# Mutations at the interface of an antibody Fv and a heavy-metal-associated domain

The starting design was an antibody Fv modelled against a heavy-metal-associated domain-containing protein from Bacillota. All structures and binding outcomes described here were computed, and none came from an experiment.

Target sequence: MSIVSAYFKVENINGKHGTQELKRELDMLQGVTSVSVNDKAENITVDFDTTGVKKEQLKTKIEELGYSITQMRFENQIM

Starting design: VH: EVQLLESGGGLVQPGGSLRLSCAASGIDLSSPARTYWVRQAPGKGLEWIGSILGTSSGSTYYADSAKGRFTISRDNSKNTLYLQMNSLRAEDTAVYYCARHSNLSGVVSNLWGQGTLVTVSS VL: DIQMTQSPSSLSASVGDRVTITCQASESINSYSLAWYQQKPGKAPKLLIYRASTLQSGVPSRFSGSGSGTDFTLTISSLQPEDFATYYCQQGLGGGGLPYTFGGGTKVEIK

Binder residues are labelled HC (heavy chain) or LC (light chain), and numbering runs sequentially along each chain.

The heavy chain lay across two target helices. HC R34 formed a salt bridge with target E21, HC S59 hydrogen-bonded to target E25, and HC P32, L53, G54 and T55 gathered around target E64. The light chain reached the target loops at E11–N14 and Y67, and also touched target H17.

## HC G58D and LC G95P

Predicted binding was stronger with HC G58D and LC G95P, and this design became the running best. In CDR-L3, glycine had offered a backbone hydrogen bond to target Y67, whereas proline rested against target G66 and Y67. The ring may have stiffened the loop while adding nonpolar contact. The CDR-H2 aspartate only grazed target R24 and M28, though its contribution could not be separated.

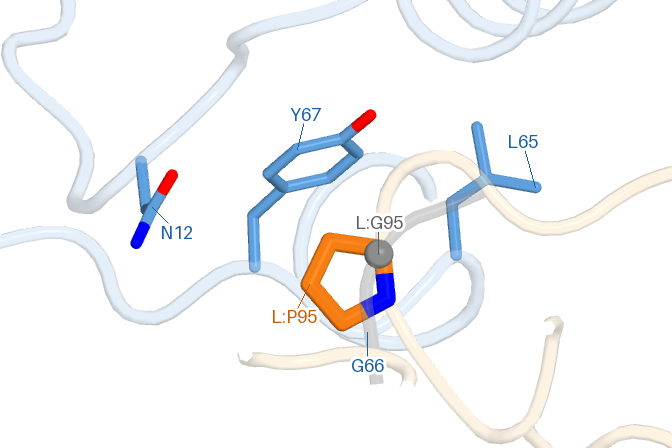
LC G95P beside target G66 and Y67, with the old side chain gray, the new one orange and target residues blue. Only one of the repeated predictions is pictured each time, with dashes for its possible hydrogen bonds; the text goes by what most predictions agree on, which may be fewer bonds.

## HC R34E and LC S31I

With HC R34E and LC S31I, predicted affinity fell sharply, and the complex could not be modelled reliably. The CDR-H1 arginine had paired with target E21 and hydrogen-bonded to the target L65 backbone. Glutamate could replace neither interaction and would probably repel E21. LC S31 had made no lasting contact.

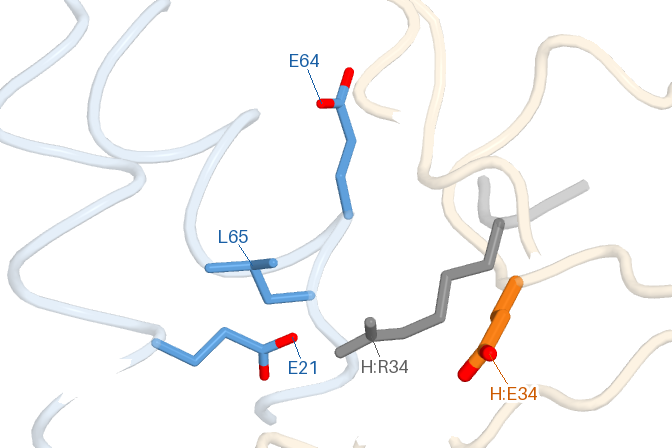
HC R34E with target E21, E64 and L65.

## HC R34L and LC L98Q

HC R34L with LC L98Q underperformed the running best in silico. Leucine, lacking arginine's charge and reach, kept none of the contacts of HC R34. In CDR-L3, LC L98 had lain against target E21 and bonded through its backbone to target H17, but glutamine merely brushed them. Either loss could have mattered.

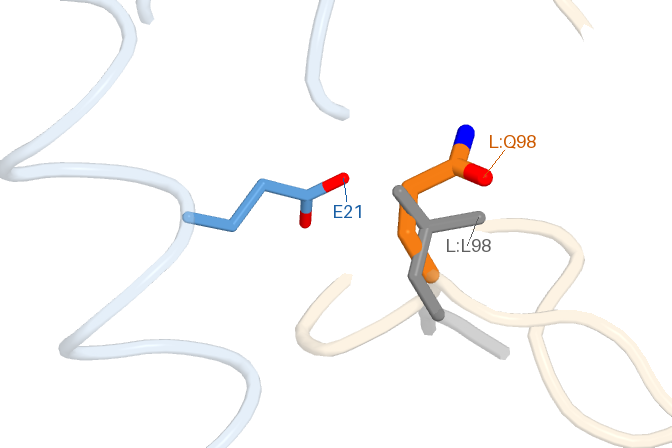
LC L98Q beside target E21.

## HC A33D and HC R34Q

The combination of HC A33D and HC R34Q was much less likely to bind, by the model, and its placement was uncertain. Glutamine could not form the salt bridge with target E21. The backbone of HC A33 had bonded to target E64, so aspartate here probably brought like charges together.

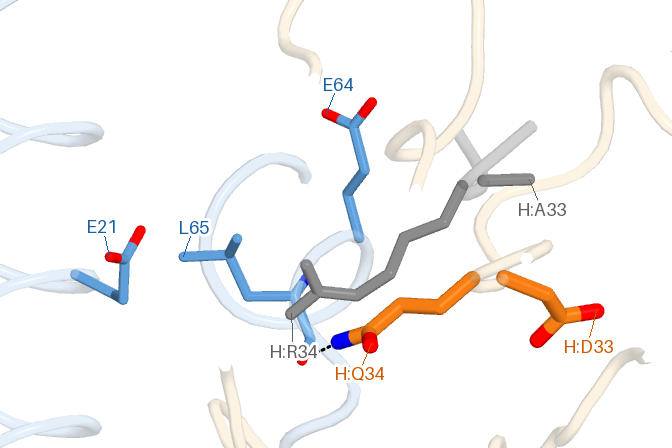
HC A33D and R34Q with target E21, E64 and L65.

## HC D28T and LC L98P

HC D28T and LC L98P were expected to enhance affinity, and both were carried forward. Proline stayed against target E21 but lost the backbone hydrogen bond to target H17. HC position 28, in CDR-H1, made no sustained contact with either side chain. The contacts did not explain the gain, although a more rigid CDR-L3 was one possibility.

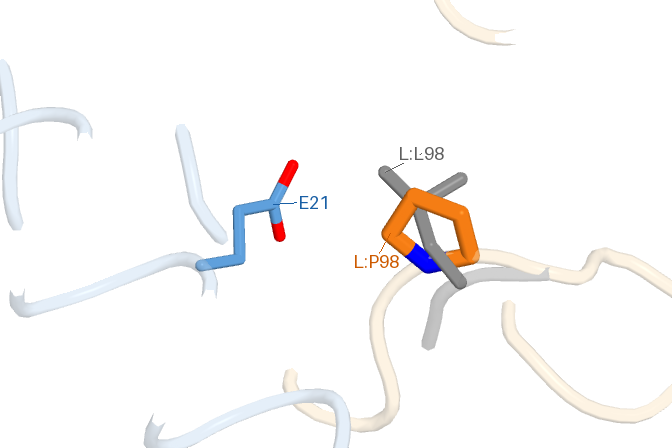
LC L98P beside target E21.

## HC S59L and LC P95S

Predicted binding was far weaker after HC S59L and LC P95S, with no dependable arrangement of the complex. Leucine removed the CDR-H2 hydroxyl that had bonded to target E25, while serine removed the ring resting on target G66 and Y67. Polar and nonpolar contacts may both have been lost.

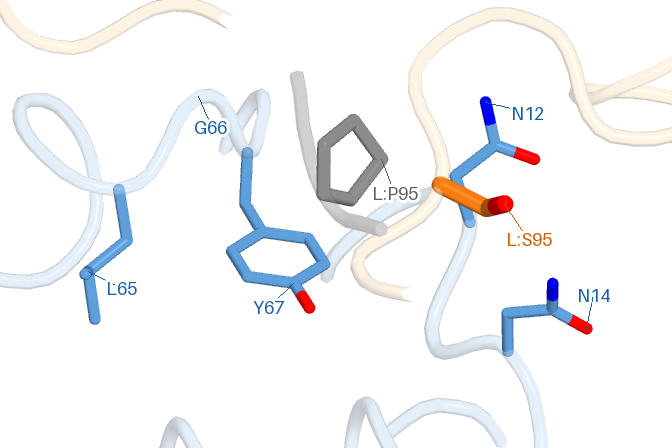
LC P95S with target N12, G66 and Y67.

## LC G96D and LC P99I

LC G96D and LC P99I greatly lowered predicted affinity and left the binding geometry unresolved. LC G96 had skimmed target H17 and G18, and LC P99 had leaned on H17. Glycine and proline favor distinctive backbone shapes, so replacing them may have distorted CDR-L3.

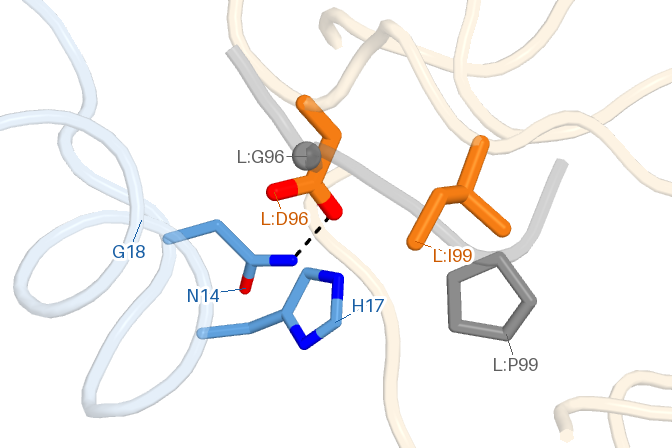
LC G96D and P99I with target N14, H17 and G18.

## HC T55R and LC P98F

The design carrying HC T55R and LC P98F underperformed by a wide margin in silico. Arginine formed a salt bridge with target E64, but gave up threonine's hydrogen bonds to target K61 and E64. Phenylalanine made only glancing contact with target E21, where proline had sat firmly. CDR-H1 also lost contacts with target T60, E64 and L65, which new contacts elsewhere apparently failed to offset.

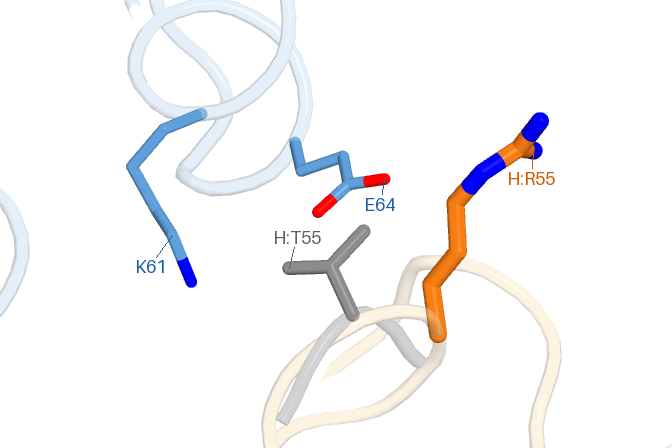
HC T55R beside target K61 and E64.

## HC P32L and HC L53F

Together, HC P32L and HC L53F were expected to reduce affinity substantially. Leucine still met target T60 and E64, and phenylalanine added target K61 to the existing contacts with target E25, E64 and L65. However, the backbone bonds from HC A33 and G54 to target E64 disappeared, as did the bond from HC T55 to target K61. The extra bulk probably displaced both loops.

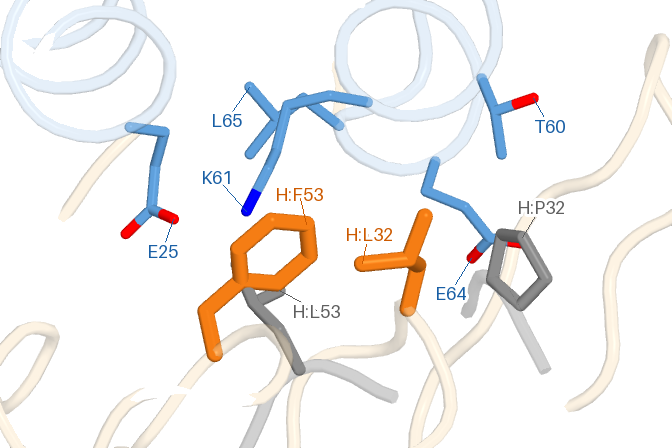
HC P32L and L53F with target E25, T60, K61, E64 and L65.

## LC R51Y and LC G96R

Predicted affinity dropped steeply with LC R51Y and LC G96R. In CDR-L2, LC R51 no longer held the target in the running best, and neither did tyrosine. Arginine at LC 96 lay against target H17 and formed a backbone bond with target G18, closer contact than glycine had made. These contacts left the decline unexplained.

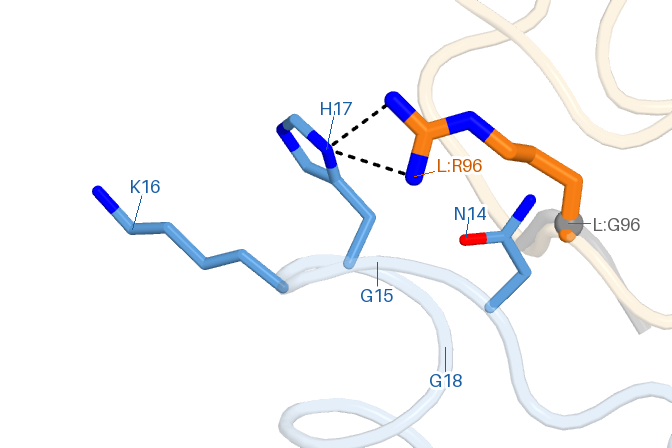
LC G96R with target K16, H17 and G18.

## LC P95G and LC Y100G

LC P95G and LC Y100G made the Fv less likely to bind, by the model. Restoring glycine at LC 95 reduced the packing on target G66 and Y67 to a faint touch, and removing tyrosine ended a marginal contact with target E21. The glycines may also have left CDR-L3 too flexible.

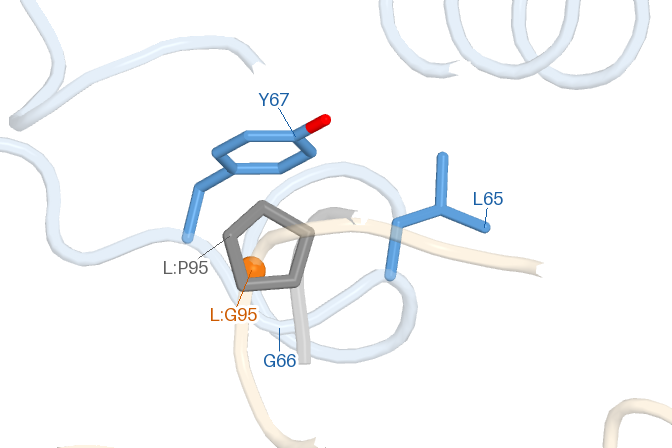
LC P95G with target L65, G66 and Y67.

## HC A33G and LC Y100F

HC A33G with LC Y100F outperformed the running best in silico and replaced it. Glycine preserved the backbone bond to target E64, while phenylalanine lost tyrosine's slight contact with target E21. Elsewhere, LC E27 gained a salt bridge to target K16 and a hydrogen bond to target H17. The benefit may therefore have been indirect, and could not be assigned to either mutation.

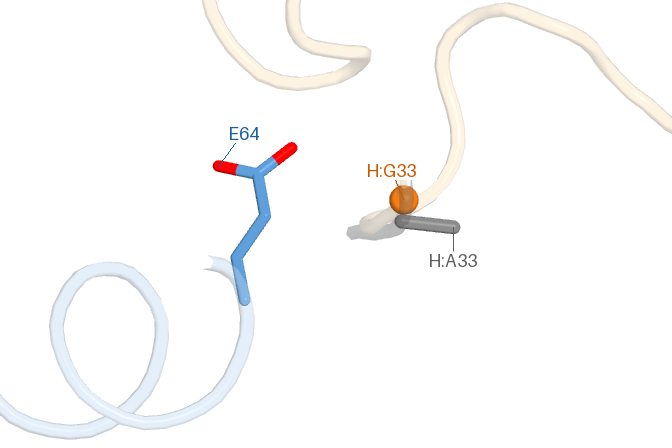
HC A33G beside target E64.

## HC G33K and LC N30Y

HC G33K and LC N30Y gave much weaker predicted binding and no trustworthy model of the complex. Lysine might have crowded the backbone approach to target E64, despite its complementary charge. In CDR-L1, tyrosine was probably too large to reproduce asparagine's hydrogen bonds to target N12 and N14.

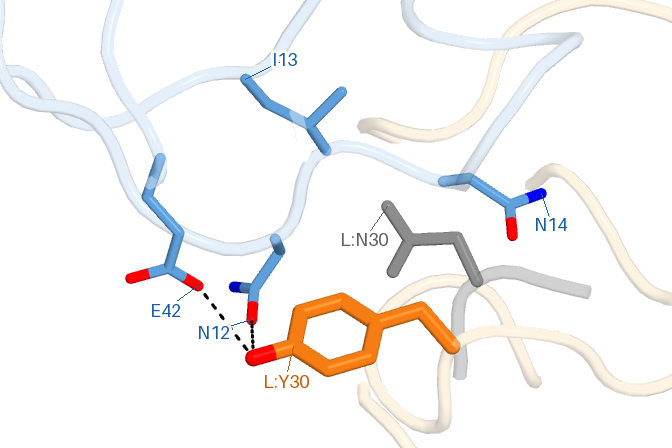
LC N30Y with target N12, I13 and N14.

## HC G54D and HC S59L

A large fall in predicted affinity followed HC G54D and HC S59L. Aspartate lost glycine's backbone bond to target E64, plausibly through crowding or repulsion. Leucine traded serine's hydrogen bond to target E25 for packing on target R24, E25 and M28. CDR-H1 also lost contacts with target T60, E64 and L65.

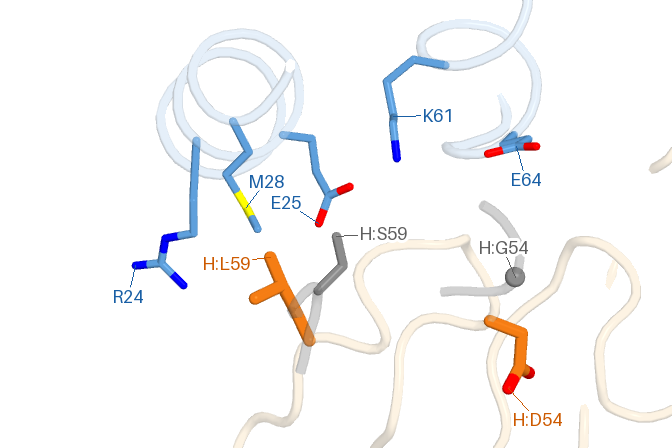
HC G54D and S59L with target R24, E25, M28 and E64.

## HC T55Y and LC P95H

Predicted binding was weaker with HC T55Y and LC P95H. Tyrosine spread over target Q57, T60 and K61 and made backbone bonds to K61 and E64, but lacked threonine's side-chain bonds. Histidine bonded to the backbone of target N12 and G66, losing proline's packing on G66 and backbone bond to target Y67. LC E27 also released target K16 and H17, so the new contacts seemingly did not compensate.

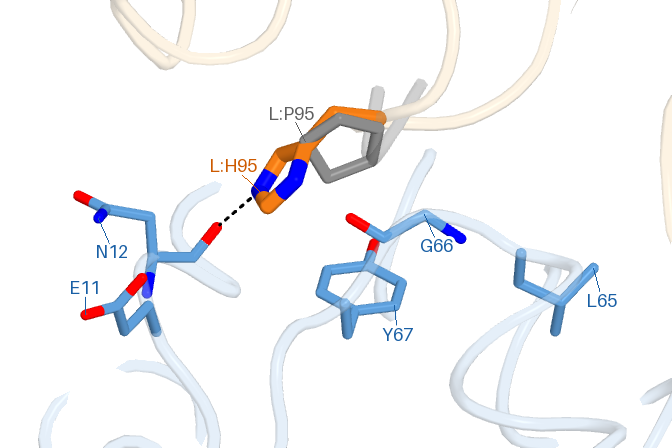
LC P95H with target N12, G66 and Y67.

## The final design and the target's preferences

The best design overall carried HC D28T, A33G and G58D with LC G95P, L98P and Y100F. Its predicted binding was far stronger than that of the starting design, and its interface was modelled with confidence.

Final design: VH: EVQLLESGGGLVQPGGSLRLSCAASGITLSSPGRTYWVRQAPGKGLEWIGSILGTSSDSTYYADSAKGRFTISRDNSKNTLYLQMNSLRAEDTAVYYCARHSNLSGVVSNLWGQGTLVTVSS VL: DIQMTQSPSSLSASVGDRVTITCQASESINSYSLAWYQQKPGKAPKLLIYRASTLQSGVPSRFSGSGSGTDFTLTISSLQPEDFATYYCQQGLGPGGPPFTFGGGTKVEIK

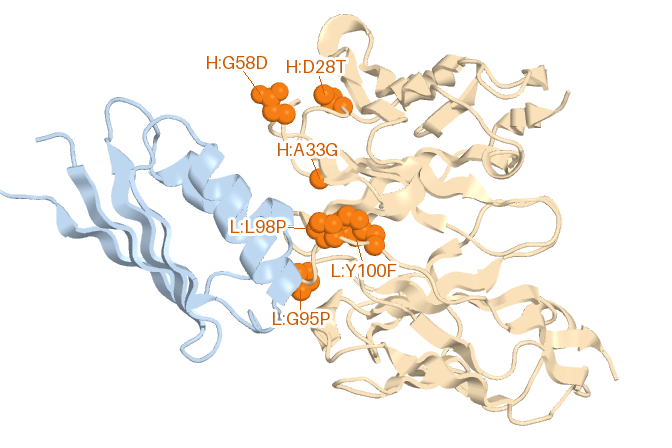
The whole final complex, with the target pale blue, the binder pale orange and side chains that differ from the start as orange spheres.

Because mutations came in pairs, preferences at single positions remained inferences. The predictions favored arginine at HC 34, bridging target E21 and the L65 backbone. Around target E64, they favored a close fit from HC P32 and L53, glycines at HC 33 and 54, and threonine's hydroxyl at HC 55. Target E25 was met by the hydroxyls of HC S59 and of HC Y61, which was never varied.

In the light chain, the predictions favored asparagine at LC 30 against the target N12–N14 loop, and prolines at LC 95, 98 and 99 against target G66–Y67, E21 and H17, respectively, with glycine retained at LC 96. They disfavored losing HC R34, replacing HC S59 with leucine, and adding bulk or acidic side chains near target E64. Overall, the models favored compact residues that preserved close hydrogen bonds over larger ones that added contact.